# Single replacements in a minibinder against a BsuPI domain protein

The target was an intracellular proteinase inhibitor BsuPI domain-containing protein from Natronolimnobius sp. AArcel1, and the sequence used may represent one domain of it.

Target sequence: MVPGCSHRLIENTGGTDSETSNADSSIQGAEPQLTPGEEATLTLTATDVSSLTFNLPDSIAGINYSFNPDGISPTPDNIDYSYPPGWSWENPTSVDLEIPISVSHDATPGEYQYSLEKEQTDDDEPVTETFQITILDDA

Starting binder, 93 residues: MRRELYRERIDEAPEARDARELERRFRRLVEEKLEELLAIAEEKGFEDEDNANNMWMFDFDEGIAVFSRRLEGGHVLHIETEDGYVYFYIYEL

Predicted complex (target, then binder):
Amino acid sequence: MVPGCSHRLIENTGGTDSETSNADSSIQGAEPQLTPGEEATLTLTATDVSSLTFNLPDSIAGINYSFNPDGISPTPDNIDYSYPPGWSWENPTSVDLEIPISVSHDATPGEYQYSLEKEQTDDDEPVTETFQITILDDA
Amino acid sequence: MRRELYRERIDEAPEARDARELERRFRRLVEEKLEELLAIAEEKGFEDEDNANNMWMFDFDEGIAVFSRRLEGGHVLHIETEDGYVYFYIYEL
Repeated sequence: MVPGCSHRLIENTGGTDSETSNADSSIQGAEPQLTPGEEATLTLTATDVSSLTFNLPDSIAGINYSFNPDGISPTPDNIDYSYPPGWSWENPTSVDLEIPISVSHDATPGEYQYSLEKEQTDDDEPVTETFQITILDDA
Repeated sequence: MRRELYRERIDEAPEARDARELERRFRRLVEEKLEELLAIAEEKGFEDEDNANNMWMFDFDEGIAVFSRRLEGGHVLHIETEDGYVYFYIYEL
């Protein structure tokens, strides 16, 4: 009997970046499982993008994000250096993001969500997809 | 829309010959000053948030280094290089 194993199906216990919960959507993102003190790179992709905003979780146990322009392809035409950060392209395009993150040694185990919001044109409603970072217990 | 609530020039911008040096020197500057700046924010009524989100952004070609930290109440502590100086901001999301 596996009534409590639905999470196993979602993660597929593989824990690979290719197993995002929205594999068929126009926005895809990594869902890493990390321990305190670990570093990783979030890999995200999106199609038909004029602008992107990266929404950090409202509350998270000590994760630091680095949004350097060399991690954004193709090179954006404009960058919003504020919180939350954003990028835009004059013509809609497919975008790849690689975002280094580091988990503090004091990070609290748990499940934390980030999201990527895109616009295709000024007239379209934004599309948002949400992804999970899991911080594992050290013990 | 972001609204500026406070702004203060706190240092000269780090000199750097490449992106790695810019990042290293700016991270050290923030590490040395953050506790003091958070205390200033708290004195002004903007409280820090446990397990807050932090972001860094470094754009060497534009001479930009950024650190932002989410505070309580929808406020952000923001540190940025601009025109050869380092500025400390508090703004409202």

The site centered on the target strand around Tyr65 and Phe67, which paired with the binder's second strand, and on a neighboring segment carrying Tyr81, Ser82 and Tyr83. All structures and binding outcomes were computational estimates, and none was measured. Each variant was compared with the parent sequence, meaning the best design at that point.

## Asp59→Ser

The calculations placed Asp59→Ser level with the parent sequence. On the binder's second strand, aspartate had packed against target Pro69 and Tyr81 and hydrogen-bonded to the latter. Serine kept only the Tyr81 packing, suggesting that the hydrogen bond contributed little. Asp59 was retained.

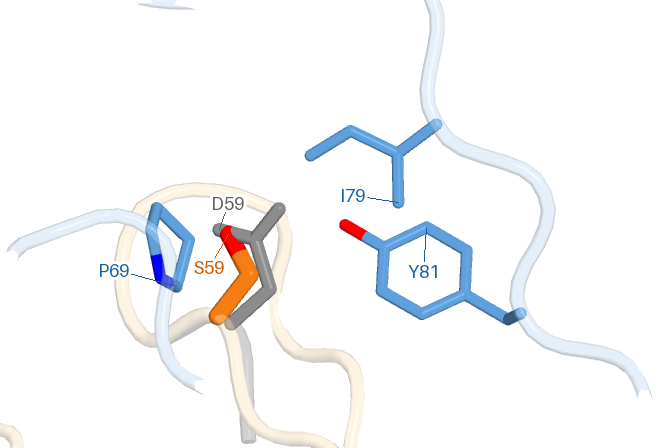
Asp59→Ser near target Pro69, Ile79 and Tyr81, with the old side chain gray, the new one orange and target residues blue. Each close-up shows one of several predicted models, with close polar atoms joined by dashes; a bond that most other predictions lack is treated as absent in the text.

## His78→Glu

His78→Glu was expected to raise affinity for the target. Histidine, on the binder's fourth strand, had only grazed target Tyr81 and Ser82. Glutamate packed against Ser82 and hydrogen-bonded to it, plausibly because a flexible carboxylate suits a serine hydroxyl. This variant became the parent sequence.

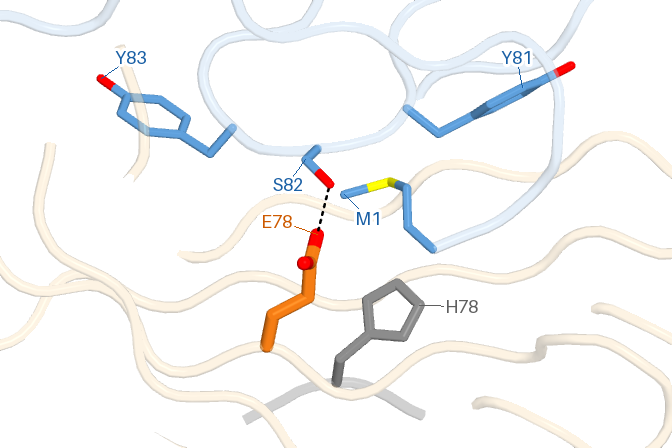
His78→Glu near target Tyr81, Ser82 and Tyr83.

## Glu80→Leu

The modeled complex suggested that Glu80→Leu loosened binding. Glutamate, also on the fourth strand, had made marginal contact with target Ser82, and leucine made no lasting contact. So small a change in contacts did not explain the result, although a hydrophobic side chain may be unsuited to this polar margin. Glu80 stayed.

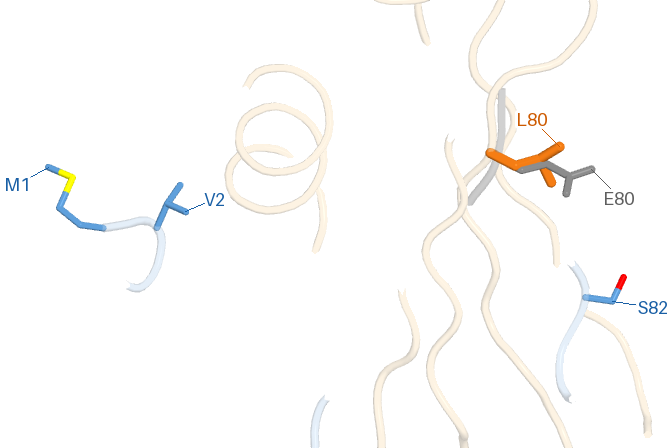
Glu80→Leu near target Met1, Val2 and Ser82.

## Phe58→Arg

Phe58→Arg was not predicted to alter binding. Arginine preserved the backbone hydrogen bond from the binder's second strand to target Phe67 and added packing and a hydrogen bond with target Asn68. These additions brought no evident benefit, perhaps because exposed polar groups are already well satisfied by water. The replacement was not adopted.

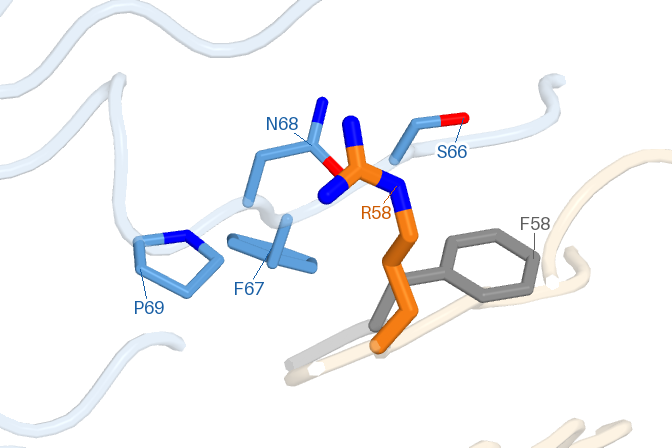
Phe58→Arg beside target Ser66, Phe67, Asn68 and Pro69.

## Arg27→Gln

For Arg27→Gln, the prediction was essentially unchanged binding. Arginine had reached from the binder's first helix to hydrogen-bond with target Ser66, whereas the shorter glutamine had no stable partner on the target. New hydrogen bonds elsewhere, including binder Glu23 to target Asn68, may have offset the loss. Arg27 was kept.

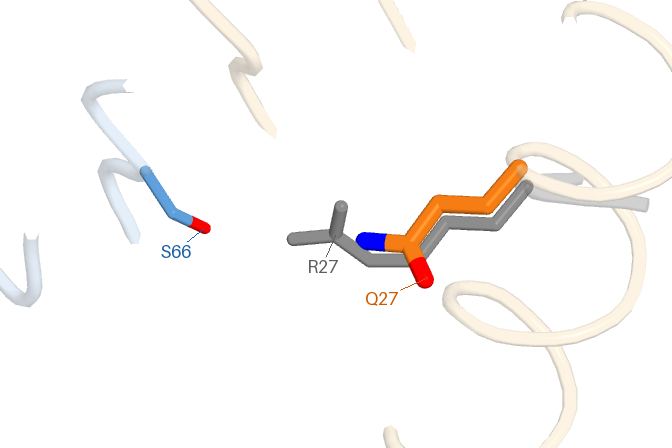
Arg27→Gln near target Ser66.

## Glu49→Tyr

The calculations put Glu49→Tyr above the parent sequence. In this binder loop, glutamate had packed against target Ile60 alone, while tyrosine covered both Ser59 and Ile60. An aromatic ring probably suits the isoleucine better than a charged group, and removing an acid near target Asp58 may also have helped. Elsewhere, binder Phe58 gained packing with target Asn68, and binder Arg70 gained a hydrogen bond to the target Leu56 backbone. The new parent sequence carried His78→Glu/Glu49→Tyr.

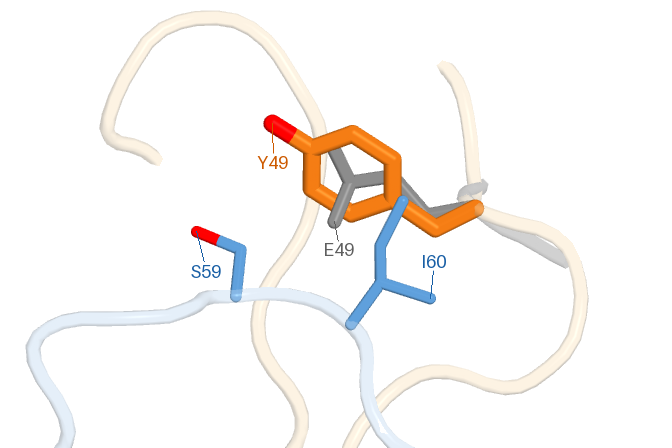
Glu49→Tyr beside target Ser59 and Ile60.

## Glu78→Pro

Glu78→Pro was expected to lower affinity. Proline lost both the hydrogen bond and the packing with target Ser82, and binder Arg2 lost its salt bridge to target Asp80. Lacking a backbone amide hydrogen, proline may also have disturbed the fourth strand. The variant was discarded.

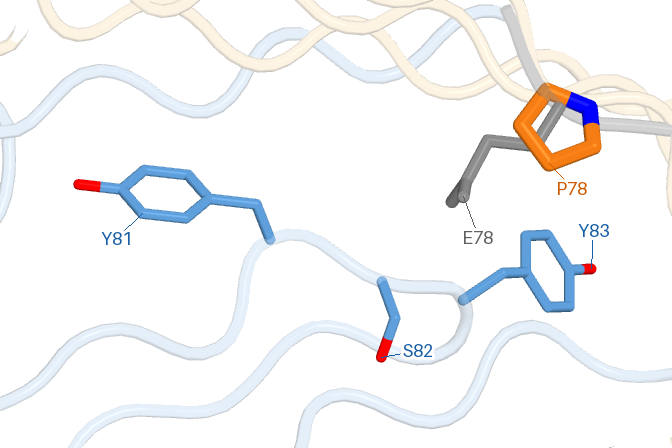
Glu78→Pro near target Tyr81, Ser82 and Tyr83.

## Glu78→Gly

Modeling indicated that Glu78→Gly weakened binding. With no side chain, glycine gave up the contacts with target Ser82. Binder Arg2 also lost its hold on target Asp80, Ser82 and Tyr83, suggesting that the glutamate helped to position this arginine. Glu78 was retained.

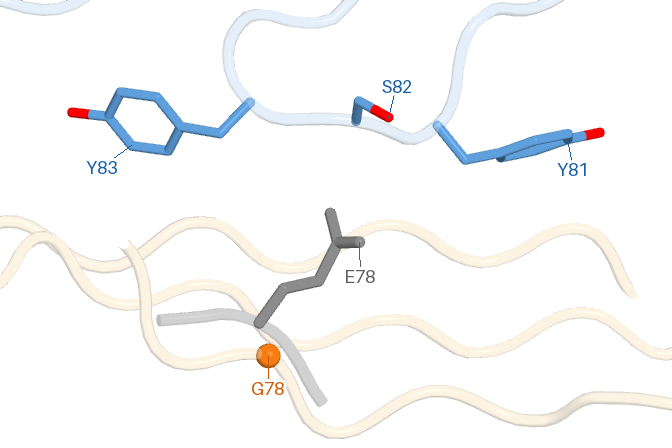
Glu78→Gly near target Tyr81, Ser82 and Tyr83.

## Glu78→His

In this binder, Glu78→His was predicted to reduce binding. The restored histidine again only brushed target Tyr81 and Ser82, and the backbone hydrogen bond between binder Phe58 and target Phe67 disappeared. The preference for glutamate thus held with Tyr49 present, and the reversion was rejected.

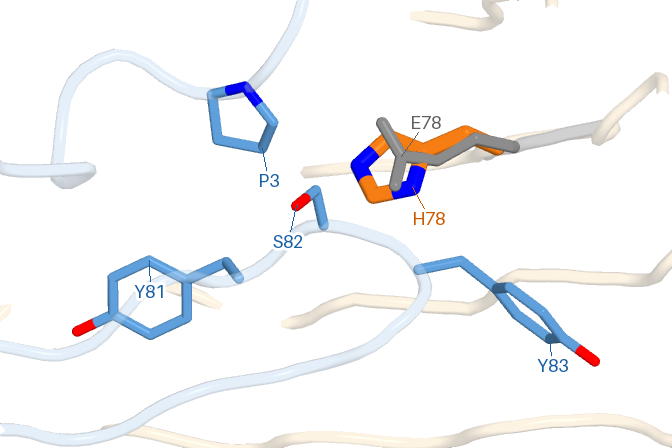
Glu78→His near target Tyr81, Ser82 and Tyr83.

## Ile64→Val

The predicted effect of Ile64→Val was neutral. Both side chains packed against target Tyr81 from the binder's third strand, although neighboring binder Val66 lost its contact with that ring. The smaller branched hydrophobe appeared sufficient but offered no advantage, so Ile64 remained.

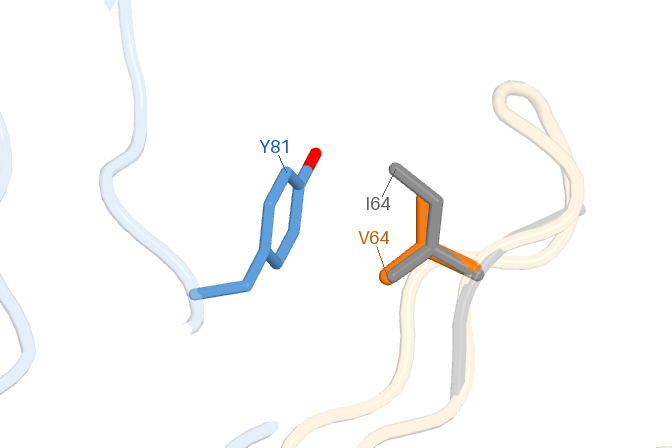
Ile64→Val against target Tyr81.

## Glu78→Gln

Glu78→Gln fell below the parent sequence in predicted binding. Glutamine retained the hydrogen bond and packing with target Ser82, and the only loss was between binder Phe58 and target Asn68. The local contacts therefore did not account for the outcome. The negative charge itself may matter, perhaps by strengthening the hydrogen bond or steadying binder Arg2. Glutamate was kept.

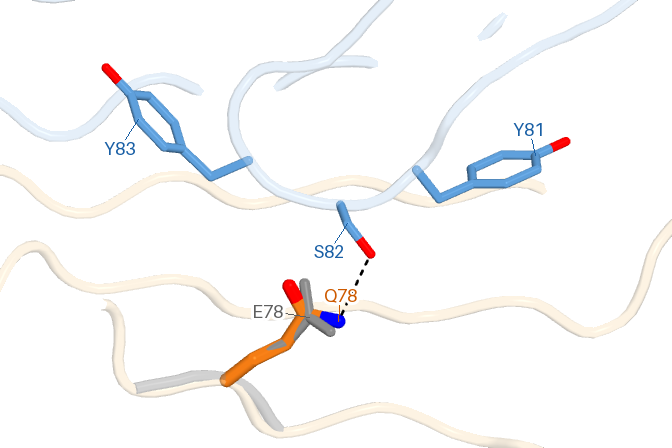
Glu78→Gln near target Tyr81, Ser82 and Tyr83.

## Glu80→Gln

Glu80→Gln was expected to leave affinity intact. Like glutamate, glutamine made only glancing contact with target Ser82. Taken with the earlier leucine variant, this suggested that binder position 80 favored polarity without requiring charge. The parent sequence was unchanged.

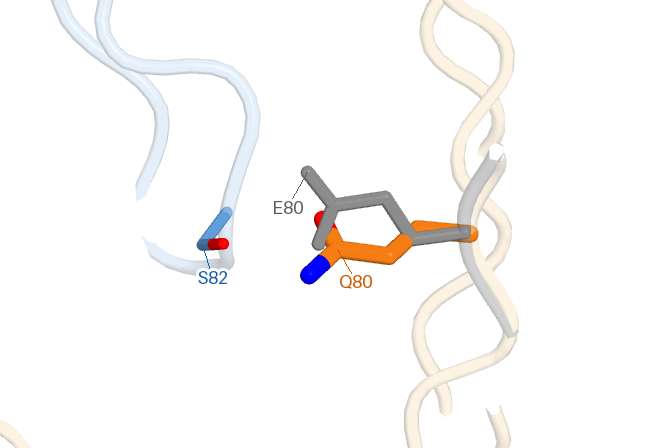
Glu80→Gln near target Ser82.

## Arg70→Lys

The modeled complex suggested that Arg70→Lys did not change binding. From the binder's third strand, lysine still packed against target Tyr83 and hydrogen-bonded to the target Leu56 backbone, but lacked arginine's hydrogen bonds to Ser59 and Tyr83. A long, positively charged side chain seemed to be enough. Arg70 stayed in place.

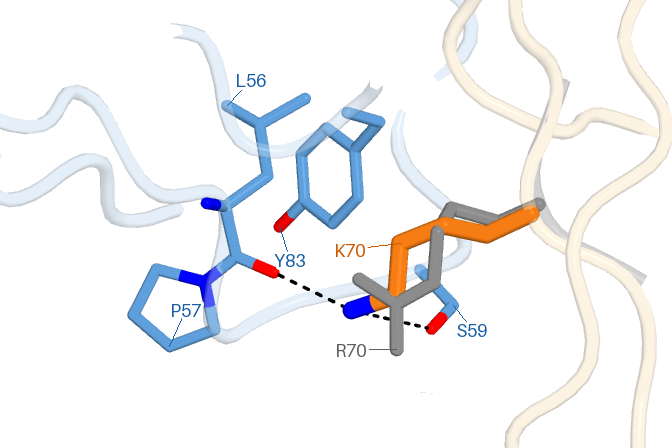
Arg70→Lys among target Leu56, Pro57, Ser59 and Tyr83.

## Met55→Ile

Met55→Ile made no appreciable difference to predicted binding. Methionine, on the binder's second strand, had packed against target Phe67, Tyr83 and Pro85. Isoleucine kept these contacts and added target Phe54, Leu56 and Tyr65. This hydrophobic patch apparently accepted either shape, and touching more residues was no advantage in itself. Met55 was retained.

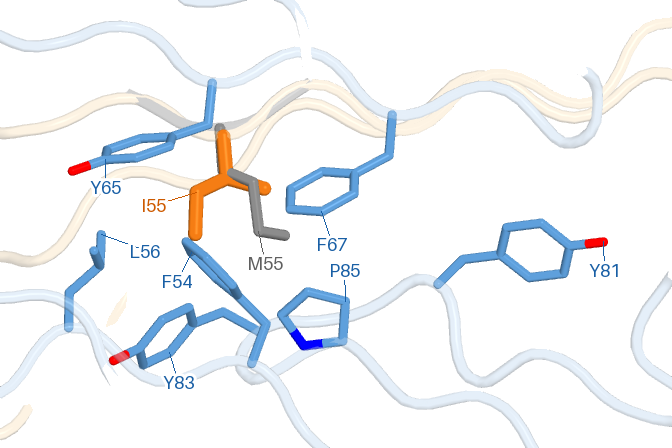
Met55→Ile among target Phe54, Leu56, Tyr65, Phe67, Tyr83 and Pro85.

## Asn53→Tyr

For Asn53→Tyr, the prediction was weaker binding. This binder loop asparagine had hydrogen-bonded to the target backbone at Asp58, Ser59, Gly62 and Ile63 and packed against Ala61 and Tyr65. Tyrosine replaced that network with packing against target Leu56, Ile60 and Tyr83, while binder Asn51 lost contact with target Asp106. A compact amide, able to donate and accept hydrogen bonds, probably fitted this target loop better than a bulky ring. The replacement was rejected.

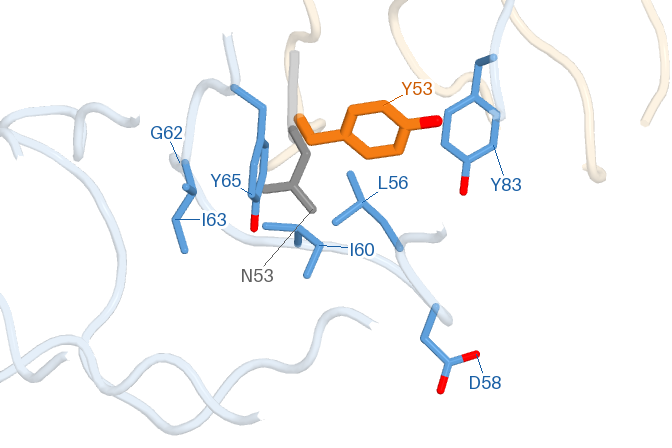
Asn53→Tyr among target Leu56, Asp58, Ile60, Gly62, Ile63, Tyr65 and Tyr83.

## Phe58→Leu

The calculations rated Phe58→Leu on a par with the parent sequence. Leucine lost the packing against target Asn68 but, like arginine earlier, kept the backbone hydrogen bond to target Phe67. This binder position therefore seemed to contribute mainly through strand pairing. Phe58 was kept.

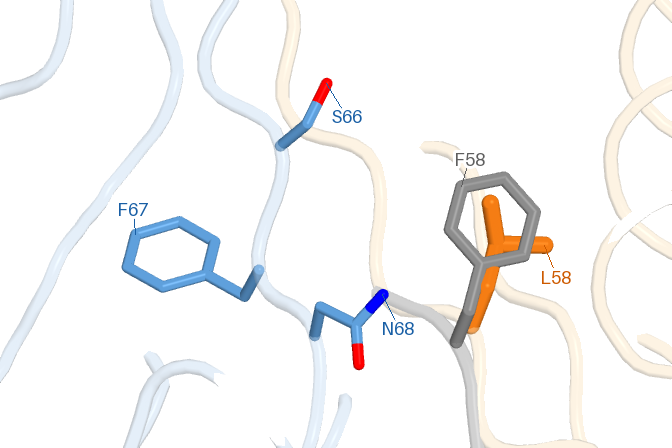
Phe58→Leu beside target Ser66, Phe67 and Asn68.

## Asn51→Tyr

Asn51→Tyr was expected to preserve affinity. In the binder loop, tyrosine maintained the backbone hydrogen bonds with target Ala61 and Gly62 and the packing against target Asp106, losing the hydrogen bond to the Asp106 backbone. Reliance on its own main chain may explain why this position tolerated a ring. The variant was not carried forward.

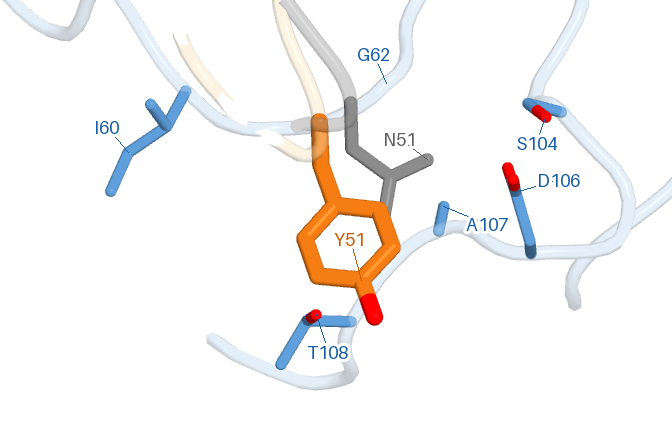
Asn51→Tyr near target Ile60, Gly62, Asp106 and Thr108.

## The final design and the target's preferences

The best design carried His78→Glu/Glu49→Tyr. It was predicted to bind far better than the starting binder, with a confidently modeled interface.

Final sequence: MRRELYRERIDEAPEARDARELERRFRRLVEEKLEELLAIAEEKGFEDYDNANNMWMFDFDEGIAVFSRRLEGGHVLEIETEDGYVYFYIYEL

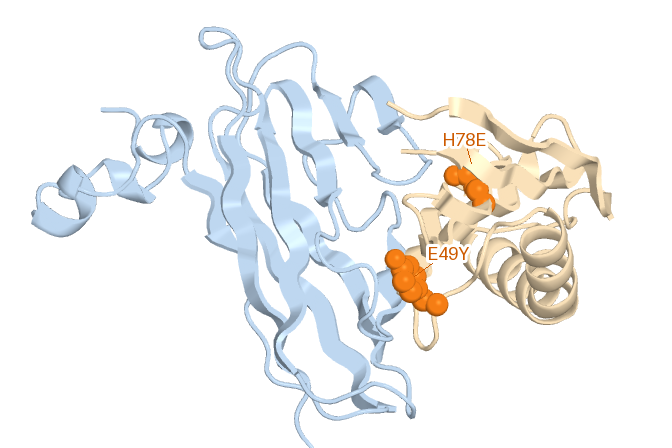
The final complex, with the target pale blue, the binder pale orange and the side chains that differ from the start as orange spheres.

The predictions favored a binder that paired its backbone at Asn54, Trp56 and Phe58 with the target strand from Ile63 to Phe67. Hydrophobic side chains supported this pairing: binder Met55 and Met57 met target Phe67 and Pro85, Ile64 and Val66 met target Tyr81, and Val76 and Leu93 met target Tyr83. Isoleucine served equally at position 55, as did valine at 64.

Around this core, the predictions favored tyrosine at binder position 49 over target Ser59 and Ile60, asparagine at 53 for the target loop backbone, and glutamate at 78 against target Ser82, alongside the salt bridge from binder Arg2 to target Asp80. Either arginine or lysine suited position 70, and either glutamate or glutamine suited 80. Positions 27, 51, 58 and 59 tolerated the replacements tried.

The changes to avoid, according to the models, were a bulky ring at binder position 53, leucine at 80, and proline, glycine, histidine or even the similarly shaped glutamine at 78.